Biochemist: An arginine on a helix of our target, Ycf54 from Corallinales, both hydrogen-bonds to the backbone of a 75-residue minibinder and rests against one of its aromatic rings.

The target sequence is: MKRYYFLIATTDFLFFQEPIEEILRERMRHYLSIEKSLDFCLTTNLDFLDTPSLKQIKENIVTPSAAVVSLNPKFIDWLKLRVRYGITGSFTSLSFQQQNSILLVS

The starting binder is: DEEEEALKLAKRLVKKAKKNKSETPVIYYVKKNGKRYRFTVFAAKSKRGKKYIIVSVLVKDDDGKIFFFIFVFRV

Predicted structure:
């Protein structure tokens, strides 16, 4: 069981108005350079909000949204301060997979 | 499923990126089966010389739904 931290914002904000993809790309490049396992992702699948403790957050989402999710709470805190936008929180899960951890050797 | 389809296209782009090996991101737009894809492809290298190609993809289907995937390939 691991605790995951998130920042939720609209898909328009995350993909088109703020340089989130560039921030995540440079963080991923750094992790790969030091051979550190990736511990964050950006996902449009918000099923993790389907718990009673997150019901209020889920009910406040009325526009297509996405989440940056990480095992590192300091990264999520930093990201919130950087973009000054979005809903933050946390959840625990046994089965949450980071979507950016797929490695293929060719 | 959208992830499997995106992965197939990403593998084709990895073959191109292996020849180029650019660390500068390259953007590819693909339209297939009514879906629109924006791929961002770049190379990365670890301190020990491990080489990677990273592909992120934003997918918009014919209903307007958006999906996002990141694939990391060791080459």
């Amino acid at each position: 069981m691991k605790r995951y931290y998130f920042l939720i914002a609209t898909t328009d904000f995350l993909f088109f108005q703020e340089p989130i993809e560039e921030i995540l790309r440079e963080r991923m490049r750094h992790y790969l350079s030091i051979e550190k396992s990736l511990d964050f992702c950006l996902t449009t699948n918000l099923d993790f909000l389907d718990t009673p403790s997150l019901k209020q957050i889920k009910e406040n989402i009325v526009t297509p949204s996405a989440a940056v999710v990480s095992l590192n709470p300091k990264f999520i805190d930093w990201l919130k301060l950087r973009v000054r936008y979005g809903i933050t929180g946390s959840f625990t899960s046994l089965s949450f997979q980071q979507q950016n951890s797929i490695l293929l050797v060719s | 499923d959208e992830e499997e389809e995106a992965l197939k296209l990403a593998k084709r782009l990895v073959k191109k990126a292996k020849k180029n090996k650019s660390e500068t991101p390259v953007i590819y737009y693909v339209k297939k089966n009514g879906k629109r894809y924006r791929f961002t492809v770049f190379a990365a290298k670890s301190k020990r010389g491990k080489k990677y190609i990273i592909v992120s993809v934003l997918v918009k289907d014919d209903d307007g739904k958006i999906f996002f995937f990141i694939f990391v390939f060791r080459v």

Structural biologist: That arginine is target R29. All structures and outcomes here are computed, so every verdict on binding is a prediction rather than a measurement. Each design alters the parent, the best binder so far, and replaces it only if advantageous.

Biochemist: In binder strand 4, V72 pairs its backbone with target L103. What does V72T do?

Structural biologist: It is predicted to be severely damaging. No reliable bound arrangement emerges. Threonine is similar in shape but polar, so this position may need a hydrophobic side chain.

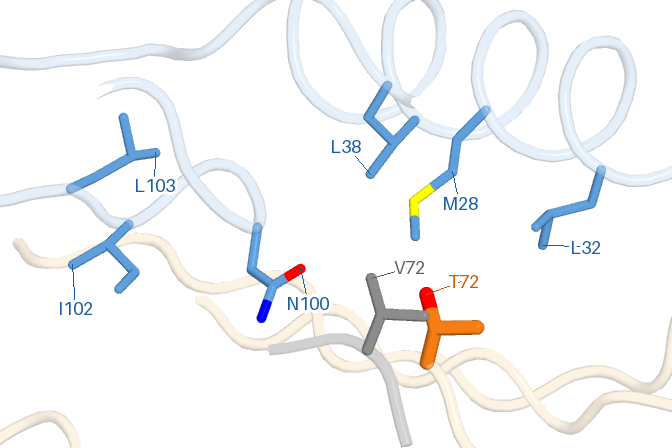
V72T near target M28, L32 and L103, with the old side chain gray, the new one orange and target residues blue. Here and below, any dashes link polar atoms that lie close in one sampled model; the text counts only contacts that most of the models share.

Biochemist: Its neighbor F71 has no steady target contact. What about F71L?

Structural biologist: This is also predicted to be very damaging. Leucine meets target L103, while binder L7 and I66 reach target V105 and F15, respectively. These gains do not explain the result.

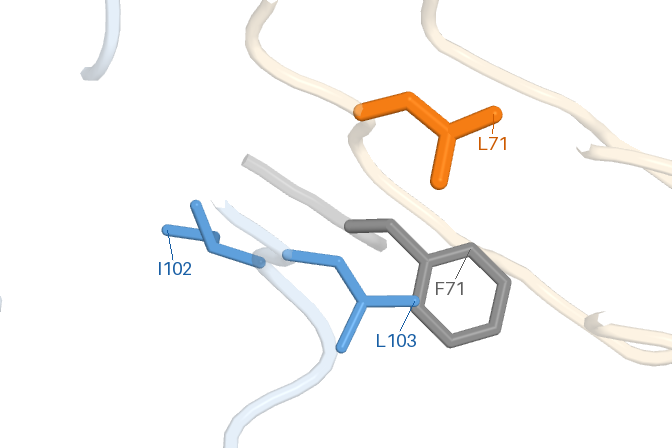
F71L beside target I102 and L103.

Biochemist: And K45E, where the strand 2 lysine grazes target S33?

Structural biologist: The prediction is that it is tolerated, with no real change. Glutamate grazes S33 too, suggesting that charge matters little here.

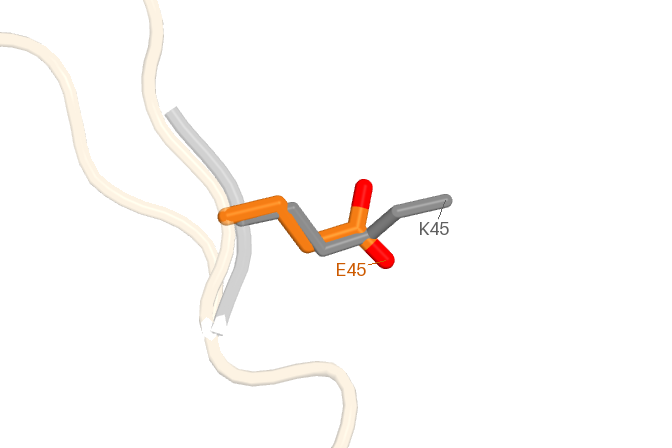
K45E, with no target residue close enough to draw.

Biochemist: R38, on the same strand, forms a salt bridge with target E21. How does R38N fare?

Structural biologist: It is predicted to be highly damaging. Asparagine holds no steady contact. Binder I66 gains target F15, but backbone bonds to target R29 and T44 disappear, as does binder I54's contact with target M28. The short, neutral side chain probably cannot replace a charged anchor.

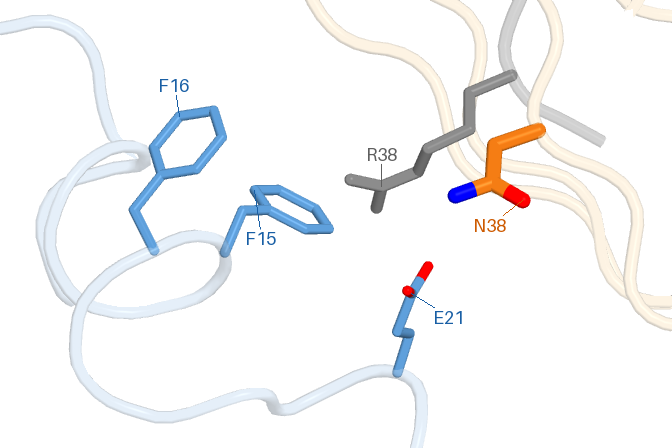
R38N near target F15, F16 and E21.

Biochemist: Further along, A43 bonds through its backbone to target R29. What happens with A43S?

Structural biologist: Serine is predicted to be tolerated, making little difference. The bond survives, presumably because it needs no particular side chain. Binder F42 loses target R29, but binder A44 meets target R29 and L32, and binder R38 bonds to target F15's backbone.

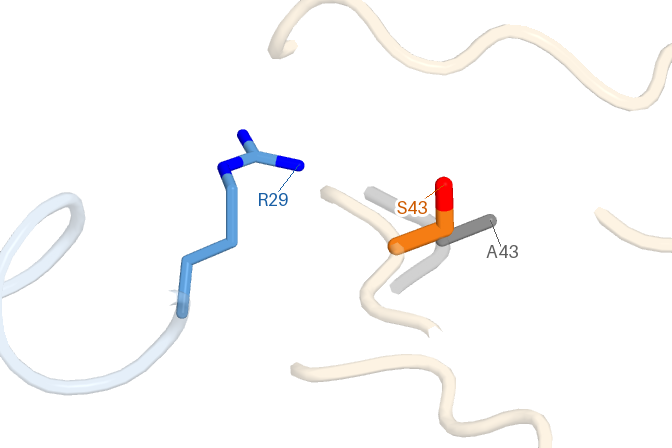
A43S beside target R29.

Biochemist: Suppose A43L at that position comes with F68L, whose strand 4 ring lies against target F15 and L42?

Structural biologist: Together they are predicted to be strongly damaging. L43 loses the bond to target R29, as does binder E23, and L68 keeps only target L42. Packing on target M28 and F16 also thins. Bulk at 43 or the missing ring at 68 could be responsible.

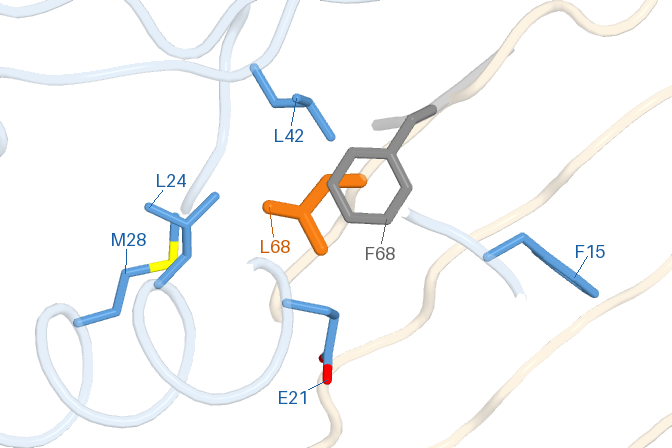
F68L among target F15, E21, M28 and L42.

Biochemist: What about F68Y alone, adding a hydroxyl to that ring beside target F15 and L42?

Structural biologist: That is predicted to be highly advantageous, and it becomes the parent. Tyrosine keeps both contacts, and also touches and hydrogen-bonds to target E21. It likely suits a spot where hydrophobic surface borders a carboxylate.

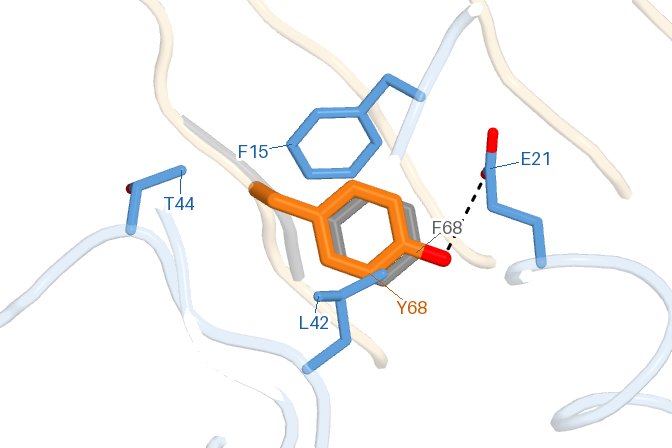
F68Y with target F15, E21, L42 and T44.

Biochemist: Nearby, I66 makes a backbone hydrogen bond to target T44. What comes of I66F?

Structural biologist: It is predicted to be tolerated but neutral, so the parent stays. The bond persists, the ring reaches target T11 and F16, and binder R38 bonds to target F15's backbone. Perhaps the added packing is too peripheral to matter.

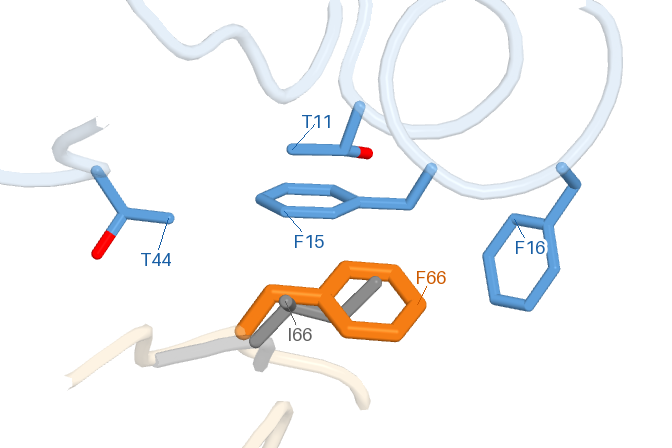
I66F near target T11, F16 and T44.

Biochemist: In this parent, K45 brushes target L32 and S33. How does K45E do here?

Structural biologist: Again it is predicted to be tolerated, level with the parent. Glutamate only skims S33, as expected for a side chain at the rim.

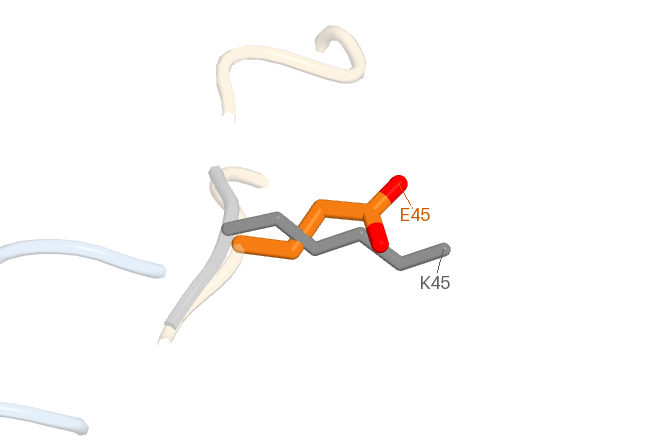
K45E, with no target residue within drawing range.

Biochemist: R74, in strand 4, lightly touches target L104, V105 and S106. And R74F?

Structural biologist: The substitution is predicted to be tolerated, without benefit. The ring settles on target L104, and the backbones of binder F74 and I70 pair with target V105 and S101, respectively. The target's tail may be too mobile to reward this.

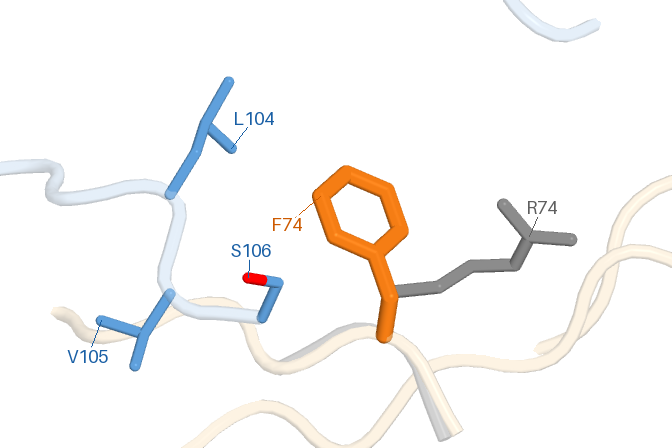
R74F beside target L104, V105 and S106.

Biochemist: In strand 3, L58 sits against target F15 and F16. What does L58Y give?

Structural biologist: A design in which the change is predicted to be severely damaging. Tyrosine keeps both partners, and binder R38 gains target F15's backbone, but binder Y68 loses target E21 and binder Y52 loses target L32. The larger ring probably displaces its neighbors.

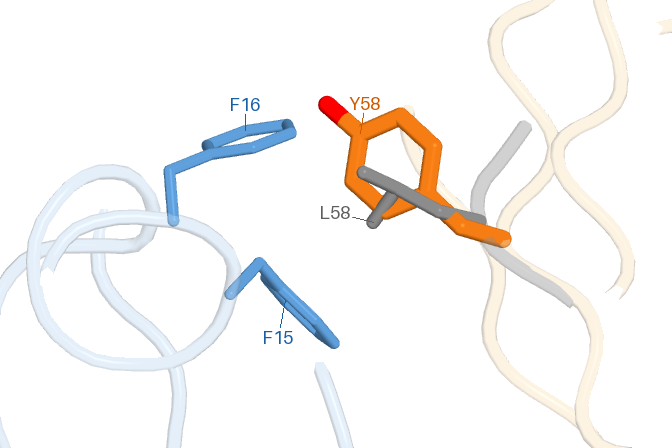
L58Y against target F15 and F16.

Biochemist: F42, in strand 2, lies against target R25 and R29. How about F42W?

Structural biologist: Tryptophan is predicted to be advantageous, and joins Y68 in the parent. It keeps both arginines and adds target M28. The broader ring plausibly spans more of the helix, and aromatic faces suit both arginine and methionine.

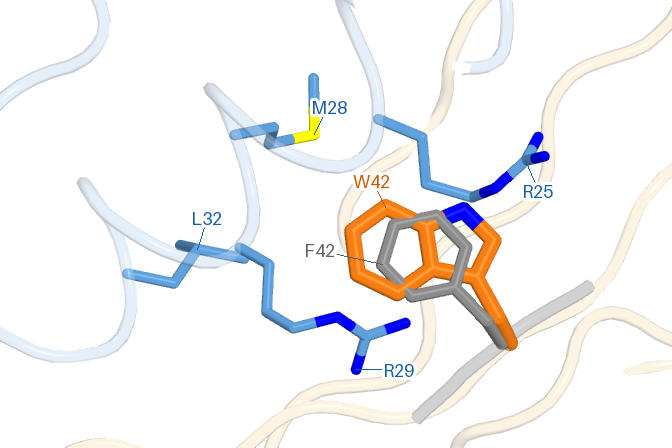
F42W with target R25, M28, R29 and L32.

Biochemist: Binder loop residue P25 rests on target R25, while F69 in strand 4 has no lasting contact. What of P25Q with F69G?

Structural biologist: The pair is predicted to be damaging. Glutamine hydrogen-bonds to target R25, and glycine stays out of contact. Binder A44 gains target L32, but binder E23 releases target R29 and binder K50 loses its salt bridge to target E35. Either removing proline or adding glycine could loosen the binder.

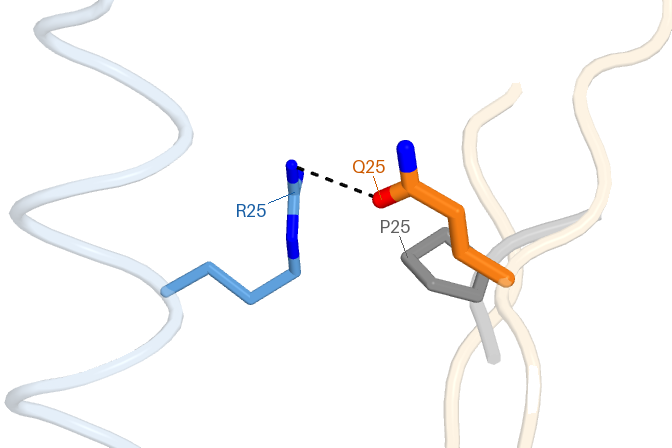
P25Q beside target R25.

Biochemist: In strand 4, I70 contacts target M28 and N100 and pairs with target S101's backbone, while R74 now pairs with target V105's. What do I70T and R74A do together?

Structural biologist: They are predicted to be advantageous, and both enter the parent. T70 only grazes target M28, A74 has no steady partner, and binder Y68 gains a backbone bond to target T44. The strand may sit better, but the contacts hardly explain the gain, and neither substitution can be credited alone.

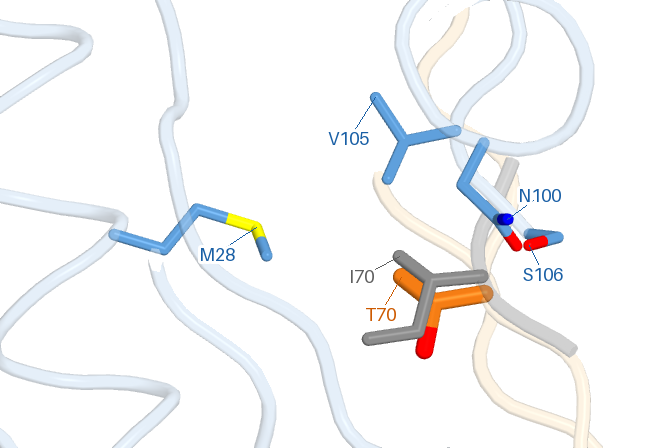
I70T near target M28, N100, V105 and S106.

Biochemist: I54, in strand 3, contacts target M28 and L32. V72 now just skims those, plus target L38 and L103 through V105. What about I54V with V72I?

Structural biologist: This combination is predicted to be tolerated, with no net change, and is not kept. V54 loses target L32. I72 nestles against target M28, L38, N100 and I102, with backbone bonds to target S101 and L103. Gains and losses may cancel, and isoleucine, unlike threonine, keeps position 72 hydrophobic.

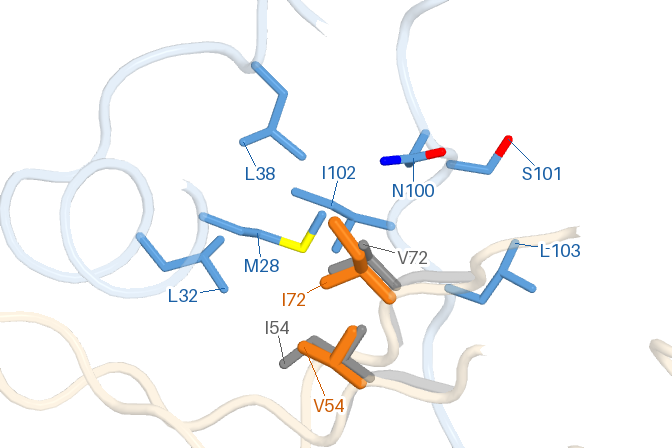
V72I and I54V among target M28, L32, L38, I102 and L103.

Biochemist: And I53V, at a strand 3 position with no stable target contact?

Structural biologist: It is predicted to be tolerated, performing much like the parent. Valine finds no partner either, which probably explains the indifference, although binder L58 loses target F16.

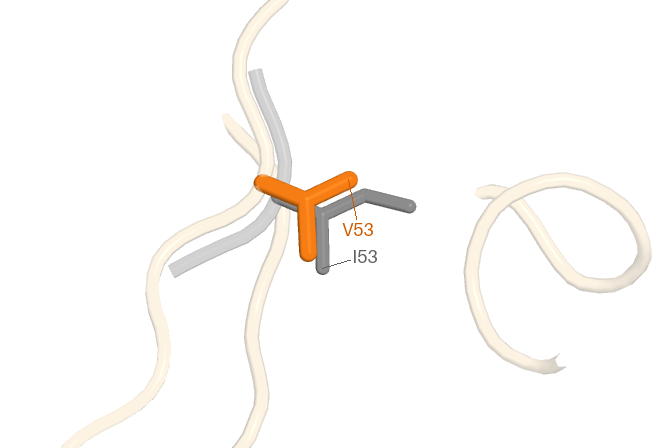
I53V, with no target residue near enough to show.

Biochemist: I66 now only brushes target T11 and T44. What does I66F do in this setting?

Structural biologist: Once more it is predicted to be tolerated, with no advantage. It gains target F16 and a backbone bond to target T44, so extra contact here apparently adds little.

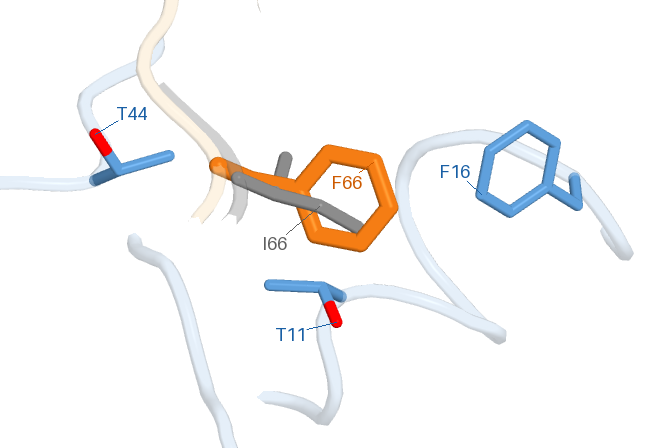
I66F with target T11, F16 and T44.

Biochemist: R12, in the binder's first helix, makes no steady contact. What happens with R12E?

Structural biologist: The charge reversal is predicted to be tolerated and essentially neutral. Glutamate also leaves the target alone, suggesting that the position lies outside the interface.

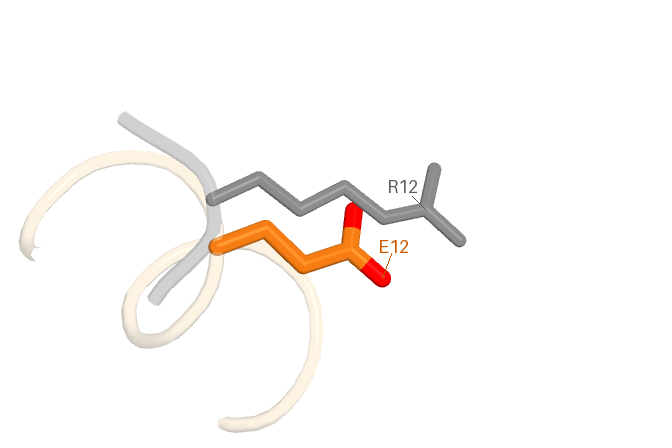
R12E, with no target residue close enough to appear.

Biochemist: F67, in strand 4, has a glancing contact with target T44. How does F67Y fare?

Structural biologist: Tyrosine is predicted to be tolerated, leaving the outcome unchanged. It still just grazes T44, while binder L7 picks up target L103. Unlike at 68, the hydroxyl seems to find no partner.

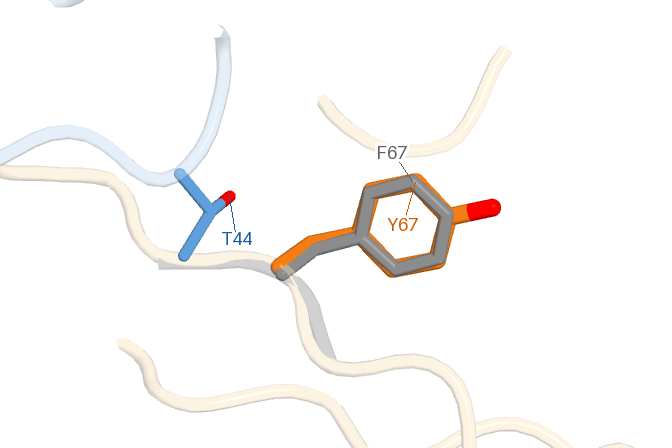
F67Y beside target T44.

Biochemist: Which design comes out best overall?

Structural biologist: The one carrying F68Y, F42W, I70T and R74A. It is predicted to bind far better than the start, with a confidently modeled interface.

Its sequence is: DEEEEALKLAKRLVKKAKKNKSETPVIYYVKKNGKRYRFTVWAAKSKRGKKYIIVSVLVKDDDGKIFYFTFVFAV

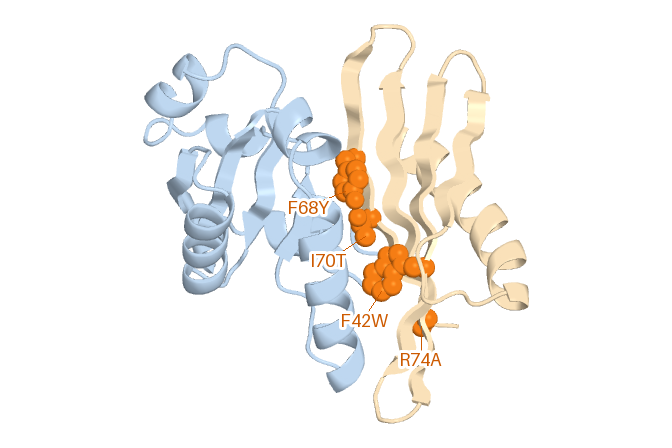
The final complex, with the target pale blue, the binder pale orange and side chains that differ from the start as orange spheres.

Biochemist: So what does this target want from a binder?

Structural biologist: The predictions favor engaging target E21 with both an arginine at binder position 38 and a tyrosine at 68, whose ring also covers target F15 and L42. They favor tryptophan at 42 across target R25, M28 and R29, and leucine at 58 against target F15 and F16. Threonine at 70 and alanine at 74 are favored as a pair.

The best model also keeps binder Y52 and I54 on the hydrophobic patch around target L32, backbone bonds from binder E23 and A43 to target R29, and salt bridges from binder R48 and K50 to target E35.

The predictions disfavor a short, neutral residue at 38, tyrosine at 58, threonine at 72 and leucine at 71, as well as the pairs A43L with F68L and P25Q with F69G. Binder positions 12, 45, 53, 66 and 67 accept the substitutions tried without improving, so added contact alone is no guarantee of better predicted binding.